# Reading a nanobody interface on the RhuM protein

The target is a bacterial RhuM protein, or possibly one domain of it: MTTRDIIKVEGKTFSVTGNNVWMTAGETAEIFNTTATAVNTAVKGVLRSGLLKERETMRTDRVDAIISIDVYSLEMIVAVSFRIDTCYTALFRKWLLARLTDRPTGGGISYIFSLGRNNFCSA

The starting binder is a nanobody of 113 residues: QVQLQESGGGLVQAGGSLRLSCAASGNITIRVYNGWYRQAPGKEREFVAAIIDDGKTYYADSVKGRFTISRDNAKNTVYLQMNSLKPEDTAVYYCASGYPPYWGQGTQVTVSS

Folding the sequences together gives this model.
């Protein structure tokens, strides 16, 4: 059985369960407030473009002898977030950028990353 | 954290029906995989039925046509409708939810002849 982590969203707040993110199209659709079909279409587009390689960004896991599910790497999830335009994909991209620019603990300094008003998402 | 509560087990005569429920608390995104497994005394746990996030369902050959898995996302609950029960269906039934799965504590199903 293969372990994995996921990205969660509660309200407008994203979080991750760990550092080994692999998510299904359905899970990805849920955090981006879209459909699994839209996510699968975006994945196909990323792969056709040559931007990411399937072998490196997709994994087929067996859950049981007759059941397999496809999971996508964090890299693919990020790429998909740029191909789907919802309030939640915009929030996700900003959240991701804020985390990349956060300073590791060492002096108590942290960056404040503000989302613009244009990222309003209705419930 | 996700917590799973099975219910609906019990004693039933052969030919009867039971409906098992598995109520999940926690984040709905863990509902990518929902499965039912069973374990009879002295046997390995075996797959019974599953439903995945796109709604596709899977069944073990021994239960096809008799058992139906379904999901109510509003109640965050997965069901196993078991019809035409046989003594060989006697087992502890476990629900699994998420991937990798969280496991319930199990509910006993006993089918008498």

Numbering runs sequentially along each chain, without an antibody numbering scheme. Every structure and effect described here is a model's prediction, unverified by experiment.

The site combines the target's N-terminal region, a stretch from Thr24 into a helix carrying Gly26, Glu27 and Glu30, and a strand-and-loop patch where acidic Asp64 lies beside hydrophobic Val63, Ile66, Ile67 and Ile69. The nanobody meets it with its three binding loops, CDR1 to CDR3, and with framework residues Tyr37 and Phe47, which both lie against Asp64.

Each design is compared with the reference, meaning the best design so far, initially the starting nanobody.

## 1. Position 28

What is valine in place of the binder's Ile28 likely to do to binding? Probably nothing. Neither side chain makes a steady target contact from this CDR1 position, so trimming a carbon has little to disturb. Ile28 stays.

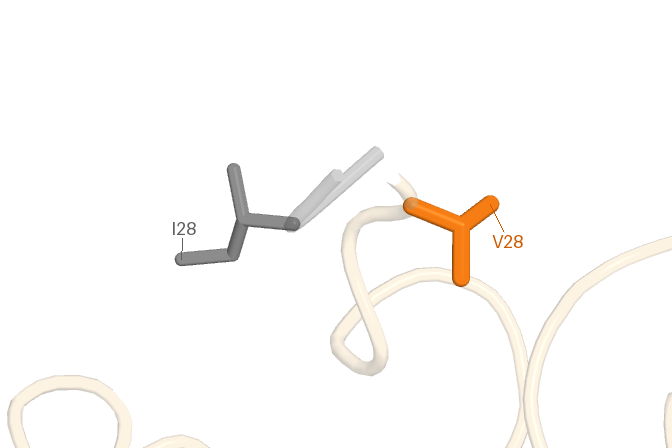
Valine in place of Ile28, with the old binder overlaid on the new pose and the old side chain gray, the new one orange and target residues, blue in these close-ups, too distant to be drawn. Each close-up shows one of several predicted models, with close polar atoms joined by dashes; the text counts only contacts that most of the models share.

## 2. Positions 58 and 59

Do aspartate in place of Tyr58 and arginine in place of Tyr59 affect binding? They seem to: predicted binding weakens. In the reference, these CDR2 tyrosines face the target's hydrophobic loop, with Tyr58 resting on Ile67 and Tyr59 grazing Ile66. The variant cannot be placed reliably. Charges plausibly suit this oily patch poorly, though neither substitution can be blamed alone.

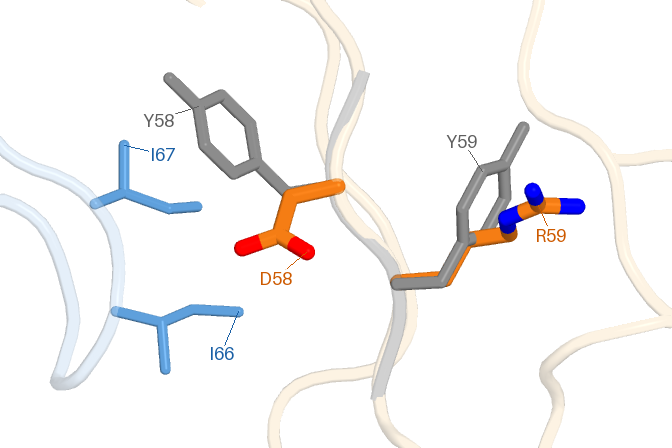
Aspartate and arginine in place of Tyr58 and Tyr59, overlaid on the reference pose beside target Ile66 and Ile67.

## 3. Position 99

Suppose phenylalanine stood in place of Tyr99 in CDR3. Would the binder be poorer? No, it is predicted to be about as good as before. Phe99 keeps the backbone hydrogen bond to the target's Arg4 and still lies against Arg4, Asp61 and Val63. It loses the hydrogen bond to Asp61 and the contact with Ile69, which the binder's Ile52 picks up. The hydroxyl looks dispensable, but with nothing gained, tyrosine remains.

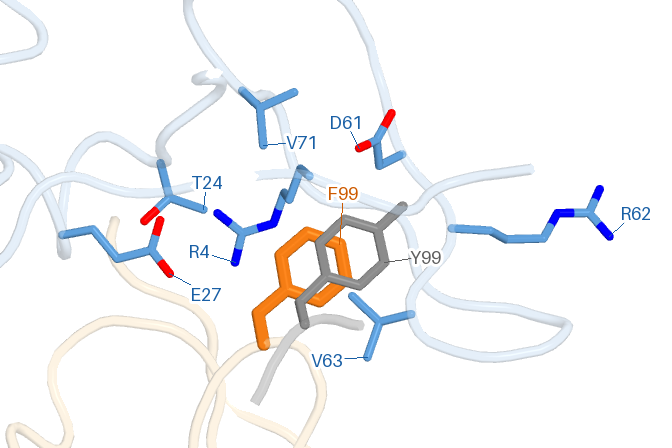
Phenylalanine in place of Tyr99, among target residues including Arg4, Asp61 and Val63.

## 4. Position 29

Does asparagine in place of Thr29 sacrifice binding strength? No, predicted strength is preserved. Threonine in this CDR1 position only brushes the target's Glu30, whereas asparagine hydrogen-bonds to it. An exposed hydrogen bond often just replaces one with water, which may be why it earns nothing. The reference is unchanged.

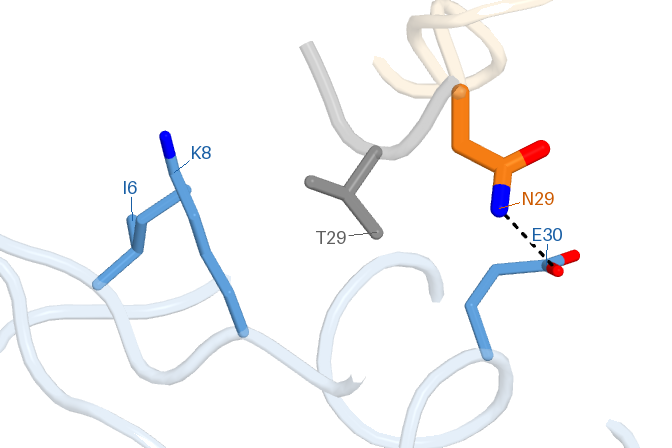
Asparagine in place of Thr29, near target Ile6, Lys8 and Glu30.

## 5. Positions 31 and 100

What are asparagine in place of Arg31 and lysine in place of Pro100 likely to do to binding? Likely diminish it. Arg31 in CDR1 has no steady partner, while Pro100 in CDR3 sits against the target's Met1. The variant has no dependable pose, so its contacts cannot tell us which substitution matters.

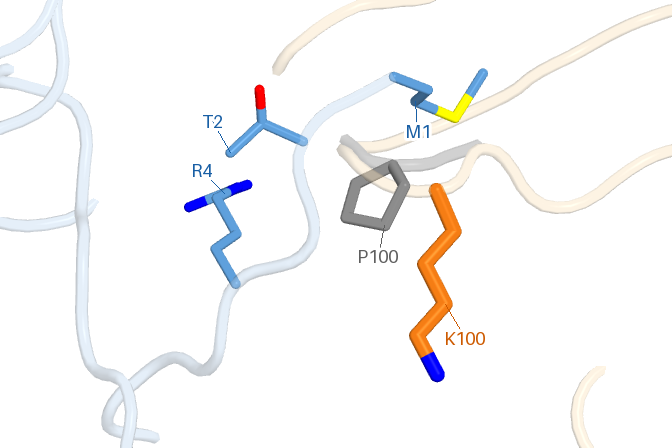
Lysine in place of Pro100, overlaid on the reference pose near target Met1, Thr2 and Arg4.

## 6. Positions 32 and 50

Is binding affected by glycine in place of Val32 and serine in place of Ala50? Apparently so: it weakens in the model. Val32 in CDR1 nestles against the target's Thr24 and Glu27, and Ala50 in CDR2 just reaches Ile67. Glycine removes a contacting side chain, and serine brings a hydroxyl toward a nonpolar one. Either could contribute, and the new pose is too uncertain to say more.

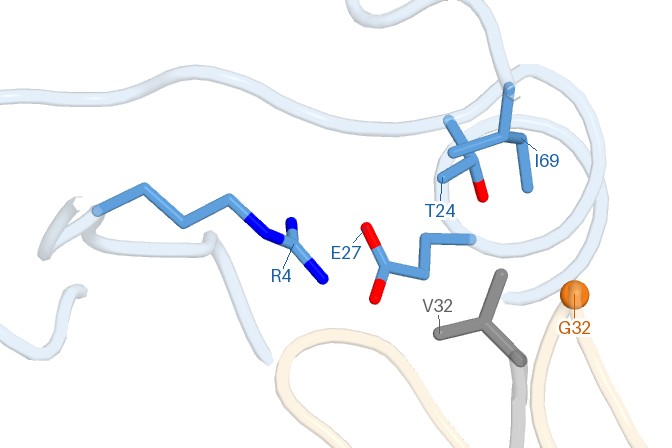
Glycine in place of Val32, with target Arg4, Thr24, Glu27 and Ile69.

## 7. Position 58

If methionine stood in place of Tyr58, would this be a poorer binder? No, it is expected to do about as well. Methionine leans on the target's Ile67 just as tyrosine does, suggesting that nonpolar surface matters here more than the ring or hydroxyl. Tyr58 is retained.

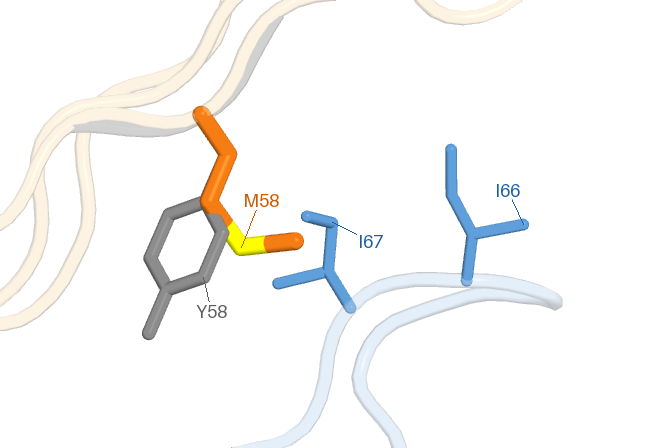
Methionine in place of Tyr58 beside target Ile66 and Ile67, with the old binder overlaid on the new pose.

## 8. Position 50

Does isoleucine in place of Ala50 cost binding strength? Yes, the predicted loss is large. Alanine makes only glancing contact with the target's Ile67, and with isoleucine the model finds no convincing arrangement. The chemistry matches, so size is the likelier problem: a branched side chain may not fit between the two proteins.

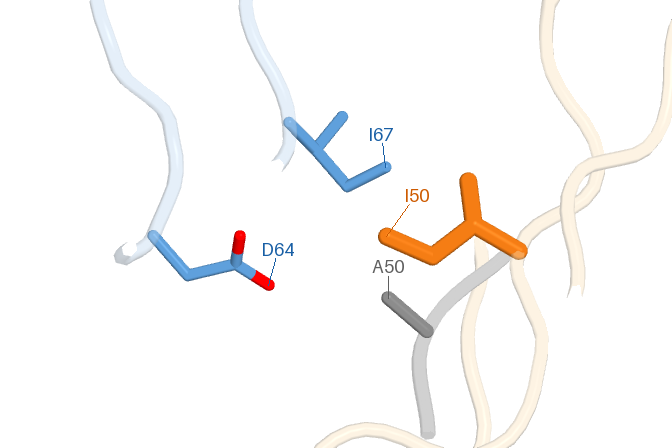
Isoleucine in place of Ala50, near target Asp64 and Ile67.

## 9. Position 100

What will alanine in place of Pro100 probably do to binding? Probably reduce it. Proline rests against the target's Met1, and the alanine variant has no trustworthy pose. Alanine gives up proline's backbone restraint without offering a new interaction, which might leave CDR3 less well positioned. The starting design remains the reference.

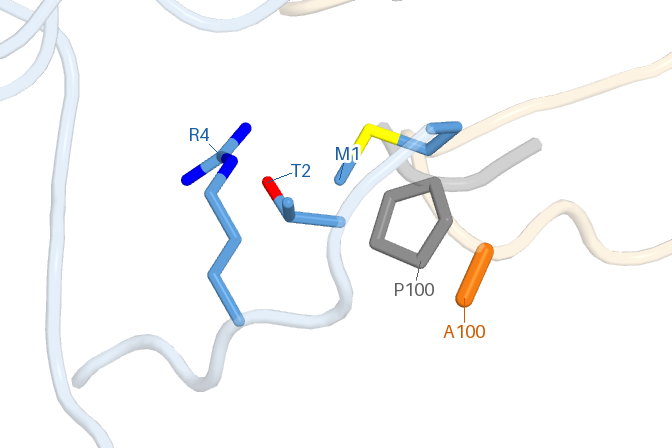
Alanine in place of Pro100, near target Met1, Thr2 and Arg4.

## 10. Position 33

Does phenylalanine in place of Tyr33 affect binding? It seems to: predicted binding improves. Both rings reach from CDR1 to the target's Val63 and Ile67, while the binder's Phe47 loses its contact with Asp64. No new contact explains the gain, but removing an unpaired hydroxyl beside hydrophobic side chains may make the ring easier to bury. The Phe33 design becomes the reference.

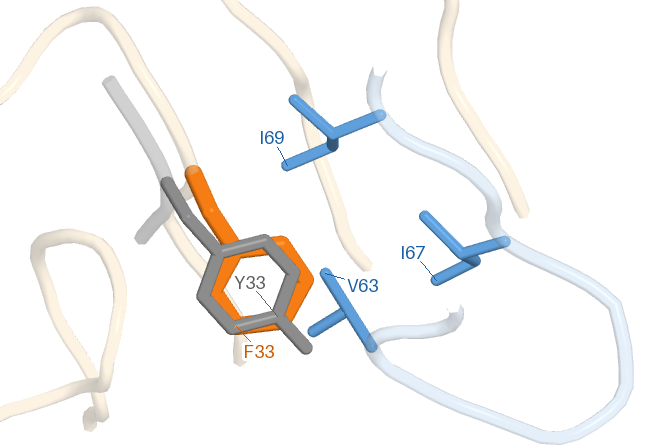
Phenylalanine in place of Tyr33, with target Val63, Ile67 and Ile69.

## 11. Positions 53 and 58

Suppose proline stood in place of Asp53 and isoleucine in place of Tyr58. Would the binder be poorer? Yes, far poorer by prediction. Asp53 in CDR2 hydrogen-bonds to the target's Thr24 and the backbone of Gly26, at the start of the helix, and Tyr58 covers Ile67. Proline's side chain cannot make those bonds, and isoleucine changes the shape of the hydrophobic contact. With no reliable pose, their shares of the loss are unknown.

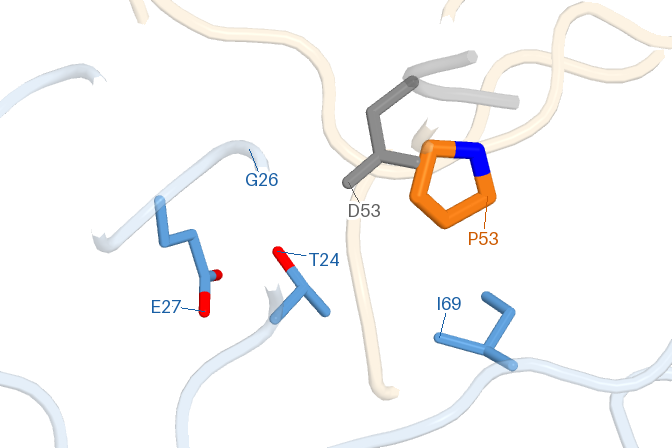
Proline in place of Asp53, near target Thr24, Gly26, Glu27 and Ile69.

## 12. Position 100

Does lysine in place of Pro100, on its own, give up binding strength? Yes, the model predicts a steep loss. In this reference, proline only skims the target's Thr2, and the lysine variant cannot be positioned with confidence. So faint a contact does not explain the drop. In this particular loop and pose, proline may hold a useful shape, or lysine may sit uncomfortably near the target's positive Arg4.

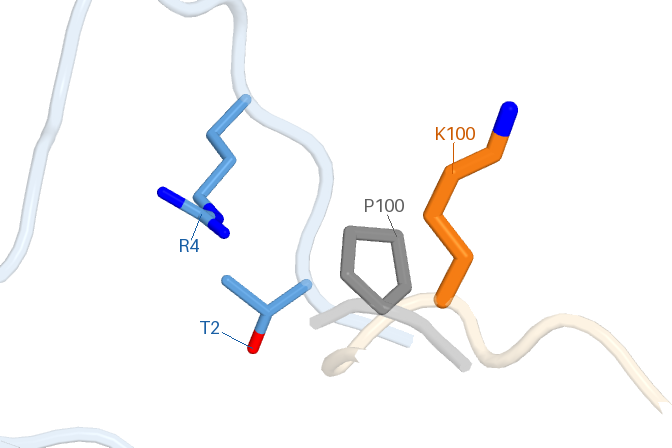
Lysine in place of Pro100, overlaid on the reference pose near target Thr2 and Arg4.

## 13. Position 101

What is arginine in place of Pro101 likely to do to binding? Likely enhance it. This CDR3 proline has no steady contact in the reference. Arginine lies along the target's Val63, hydrogen-bonds to its backbone and forms a salt bridge with Asp64. The binder's Ile28 also settles against Glu27 and Glu30. A long, positive side chain appears well suited to an acid with a hydrophobic neighbor. Arg101 joins Phe33 in the new reference.

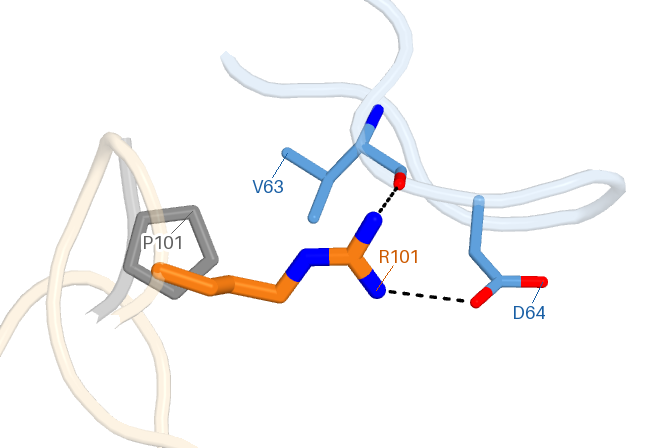
Arginine in place of Pro101, with target Val63 and Asp64.

## 14. Position 58

Does binding change with arginine in place of Tyr58? It appears to: predicted binding weakens sharply. Tyrosine now spans the target's Ile66 and Ile67, whereas the arginine variant has no credible pose. Since methionine was tolerated here, the likely trouble is a charge against nonpolar side chains that cannot compensate for it.

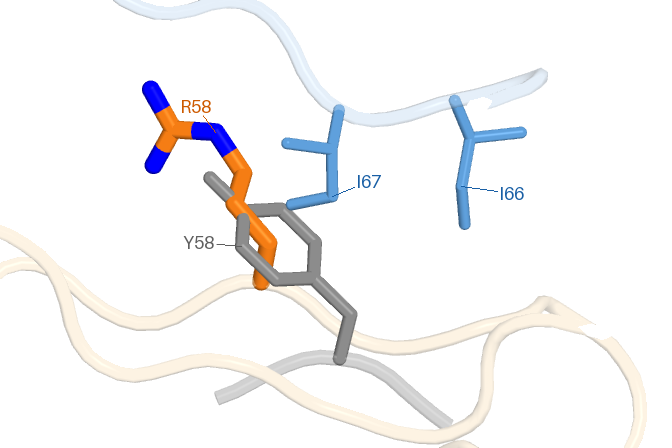
Arginine in place of Tyr58, beside target Ile66 and Ile67.

## 15. Positions 28 and 31

With histidine in place of Ile28 and asparagine in place of Arg31, would the binder be poorer? Yes, it is expected to be much poorer. Both CDR1 positions, idle at the start, are engaged in this reference: Ile28 touches the target's Ile6, Glu27 and Glu30, and Arg31 forms a salt bridge with Glu30. The substitutions remove a hydrophobic side chain and a complementary charge together. Either may matter, and the resulting pose is unresolved.

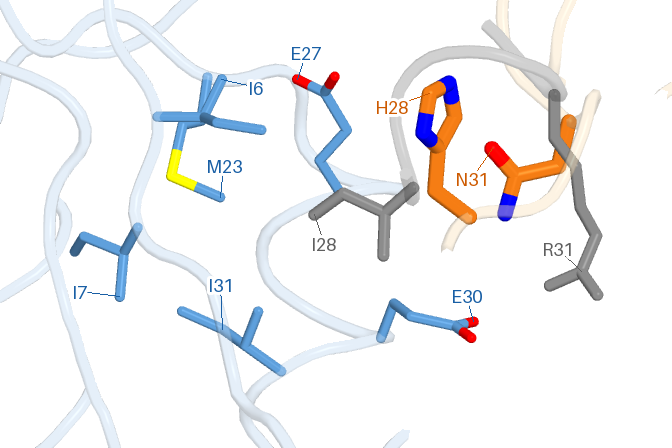
Histidine and asparagine in place of Ile28 and Arg31, overlaid on the reference pose near target residues including Ile6, Glu27 and Glu30.

## 16. Positions 53 and 100

Do glutamate in place of Asp53 and lysine in place of Pro100 sacrifice binding strength? No, predicted strength improves. In the reference, Asp53 bonds only to the target's Thr24, and Pro100 has no steady partner. The longer Glu53 keeps that bond and restores contact with Gly26, including a hydrogen bond to its backbone. An acid generally suits the free backbone NH groups at the start of a helix. Lys100 touches Met1, hydrogen-bonds to the Val63 backbone and forms a salt bridge with Asp64.

The pose shifts, too. The binder's Val32 trades Thr24 for Gly26, Tyr99 reaches Thr24, Phe47 gains Ile66, and Ile28 leaves Glu27 and Glu30. Arg101 now pairs with Glu27.

Lys100 fared badly in earlier designs, so its fit here probably depends on Glu53, Arg101 or both. Neither new substitution can take sole credit, and both enter the reference.

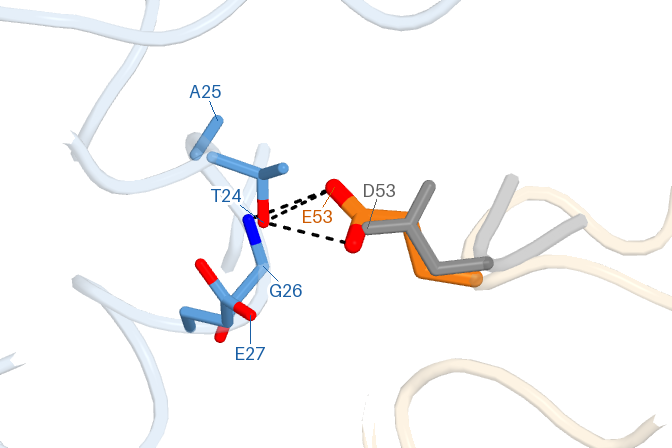
Glutamate in place of Asp53, with target Thr24, Ala25, Gly26 and Glu27.

## 17. Positions 33 and 102

What are tyrosine in place of Phe33 and tryptophan in place of Tyr102 likely to do to binding? Likely weaken it. Tyr33 keeps the contact with the target's Val63 and adds a hydrogen bond to Asp64. Position 102 in CDR3 stays peripheral, grazing Ile6 instead of Lys8. Meanwhile, the binder's Arg101 loses its salt bridge with Glu27, which may outweigh the new bond. The result fits the earlier preference for Phe33, though tryptophan could contribute.

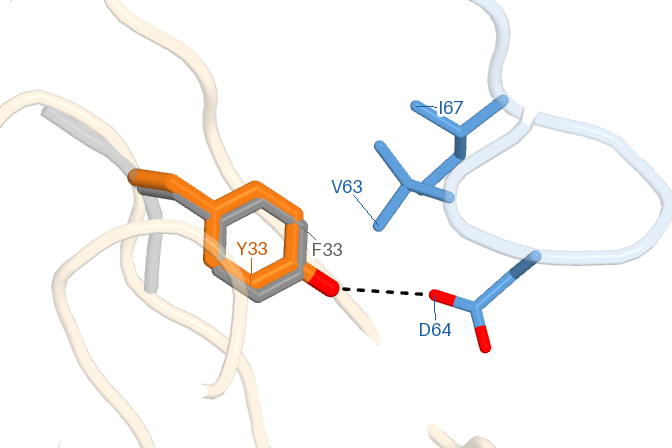
Tyrosine in place of Phe33, with target Val63, Asp64 and Ile67.

## 18. Positions 27 and 32

Do aspartate in place of Asn27 and alanine in place of Val32 influence binding? They seem to: modelled binding declines. Position 27 in CDR1 moves its hydrogen bond from the backbone of the target's Val9 to that of Glu10. Ala32 still meets Gly26 and Glu27, and its backbone bonds to Glu30. Elsewhere, the binder's Arg101 gains contact with Thr2 but loses its salt bridge to Glu27, and Glu53 loses its bond to Thr24. These losses may explain the decline, though they cannot be traced to either substitution.

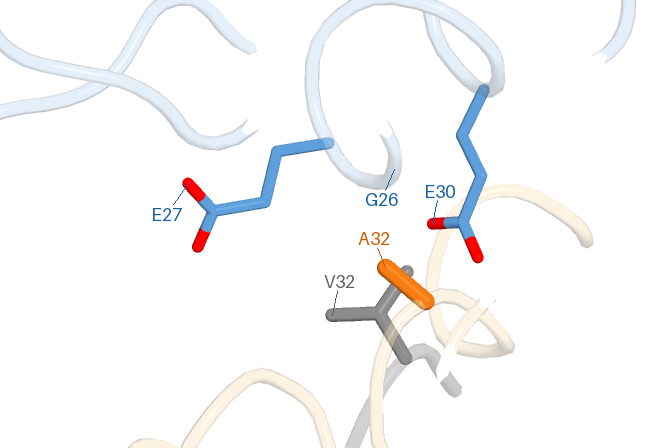
Alanine in place of Val32, with target Gly26, Glu27 and Glu30.

## 19. Position 52

Suppose valine stood in place of Ile52. Would the binder be poorer? No, it is predicted to be about the same. Either CDR2 side chain only brushes the target's Ile67. The binder's Asn27 gains contact with Glu10 and Thr29 a hydrogen bond to Glu30, without evident benefit. Ile52 stays.

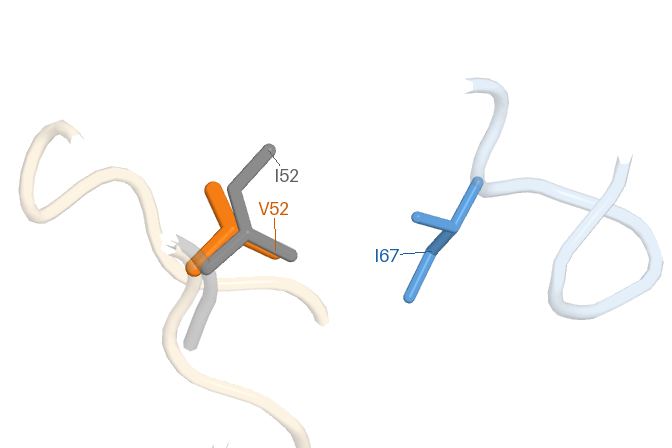
Valine in place of Ile52, beside target Ile67.

## What this target wants

The best design overall is design 16, carrying Phe33, Glu53, Lys100 and Arg101. It is predicted to bind far better than the starting nanobody, with moderate confidence in its interface.

Its sequence is: QVQLQESGGGLVQAGGSLRLSCAASGNITIRVFNGWYRQAPGKEREFVAAIIEDGKTYYADSVKGRFTISRDNAKNTVYLQMNSLKPEDTAVYYCASGYKRYWGQGTQVTVSS

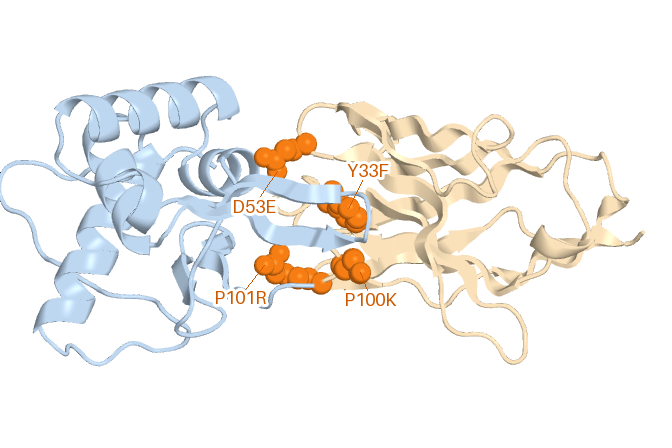
The whole final complex, with the target pale blue, the binder pale orange and side chains that differ from the start as orange spheres.

The predictions favor nonpolar cover for the target's Val63, Ile66, Ile67 and Ile69. On the binder, that means phenylalanine at 33, a ring at 99, and tyrosine or methionine at 58, with a small alanine at 50. Framework Tyr37 and Phe47 flank Asp64 in the final model, although neither was varied.

At the start of the target's helix, they favor a binder acid at 53 that reaches Thr24 and the Gly26 backbone, with valine at 32 against Gly26 and Glu27. In CDR3, they favor long, positive side chains, with Lys100 meeting the target's Asp64 and Arg101 meeting Glu27, despite the nearby like charge of Arg4. Lys100 is favored only in the design that also has Glu53 and Arg101.

They argue against charge at 58, bulk at 50 and replacing Pro100 without that supporting context. Extra hydrogen bonds alone bring no predicted gain, and designs that add them while losing the Arg101 salt bridge to the target's Glu27 fare worse.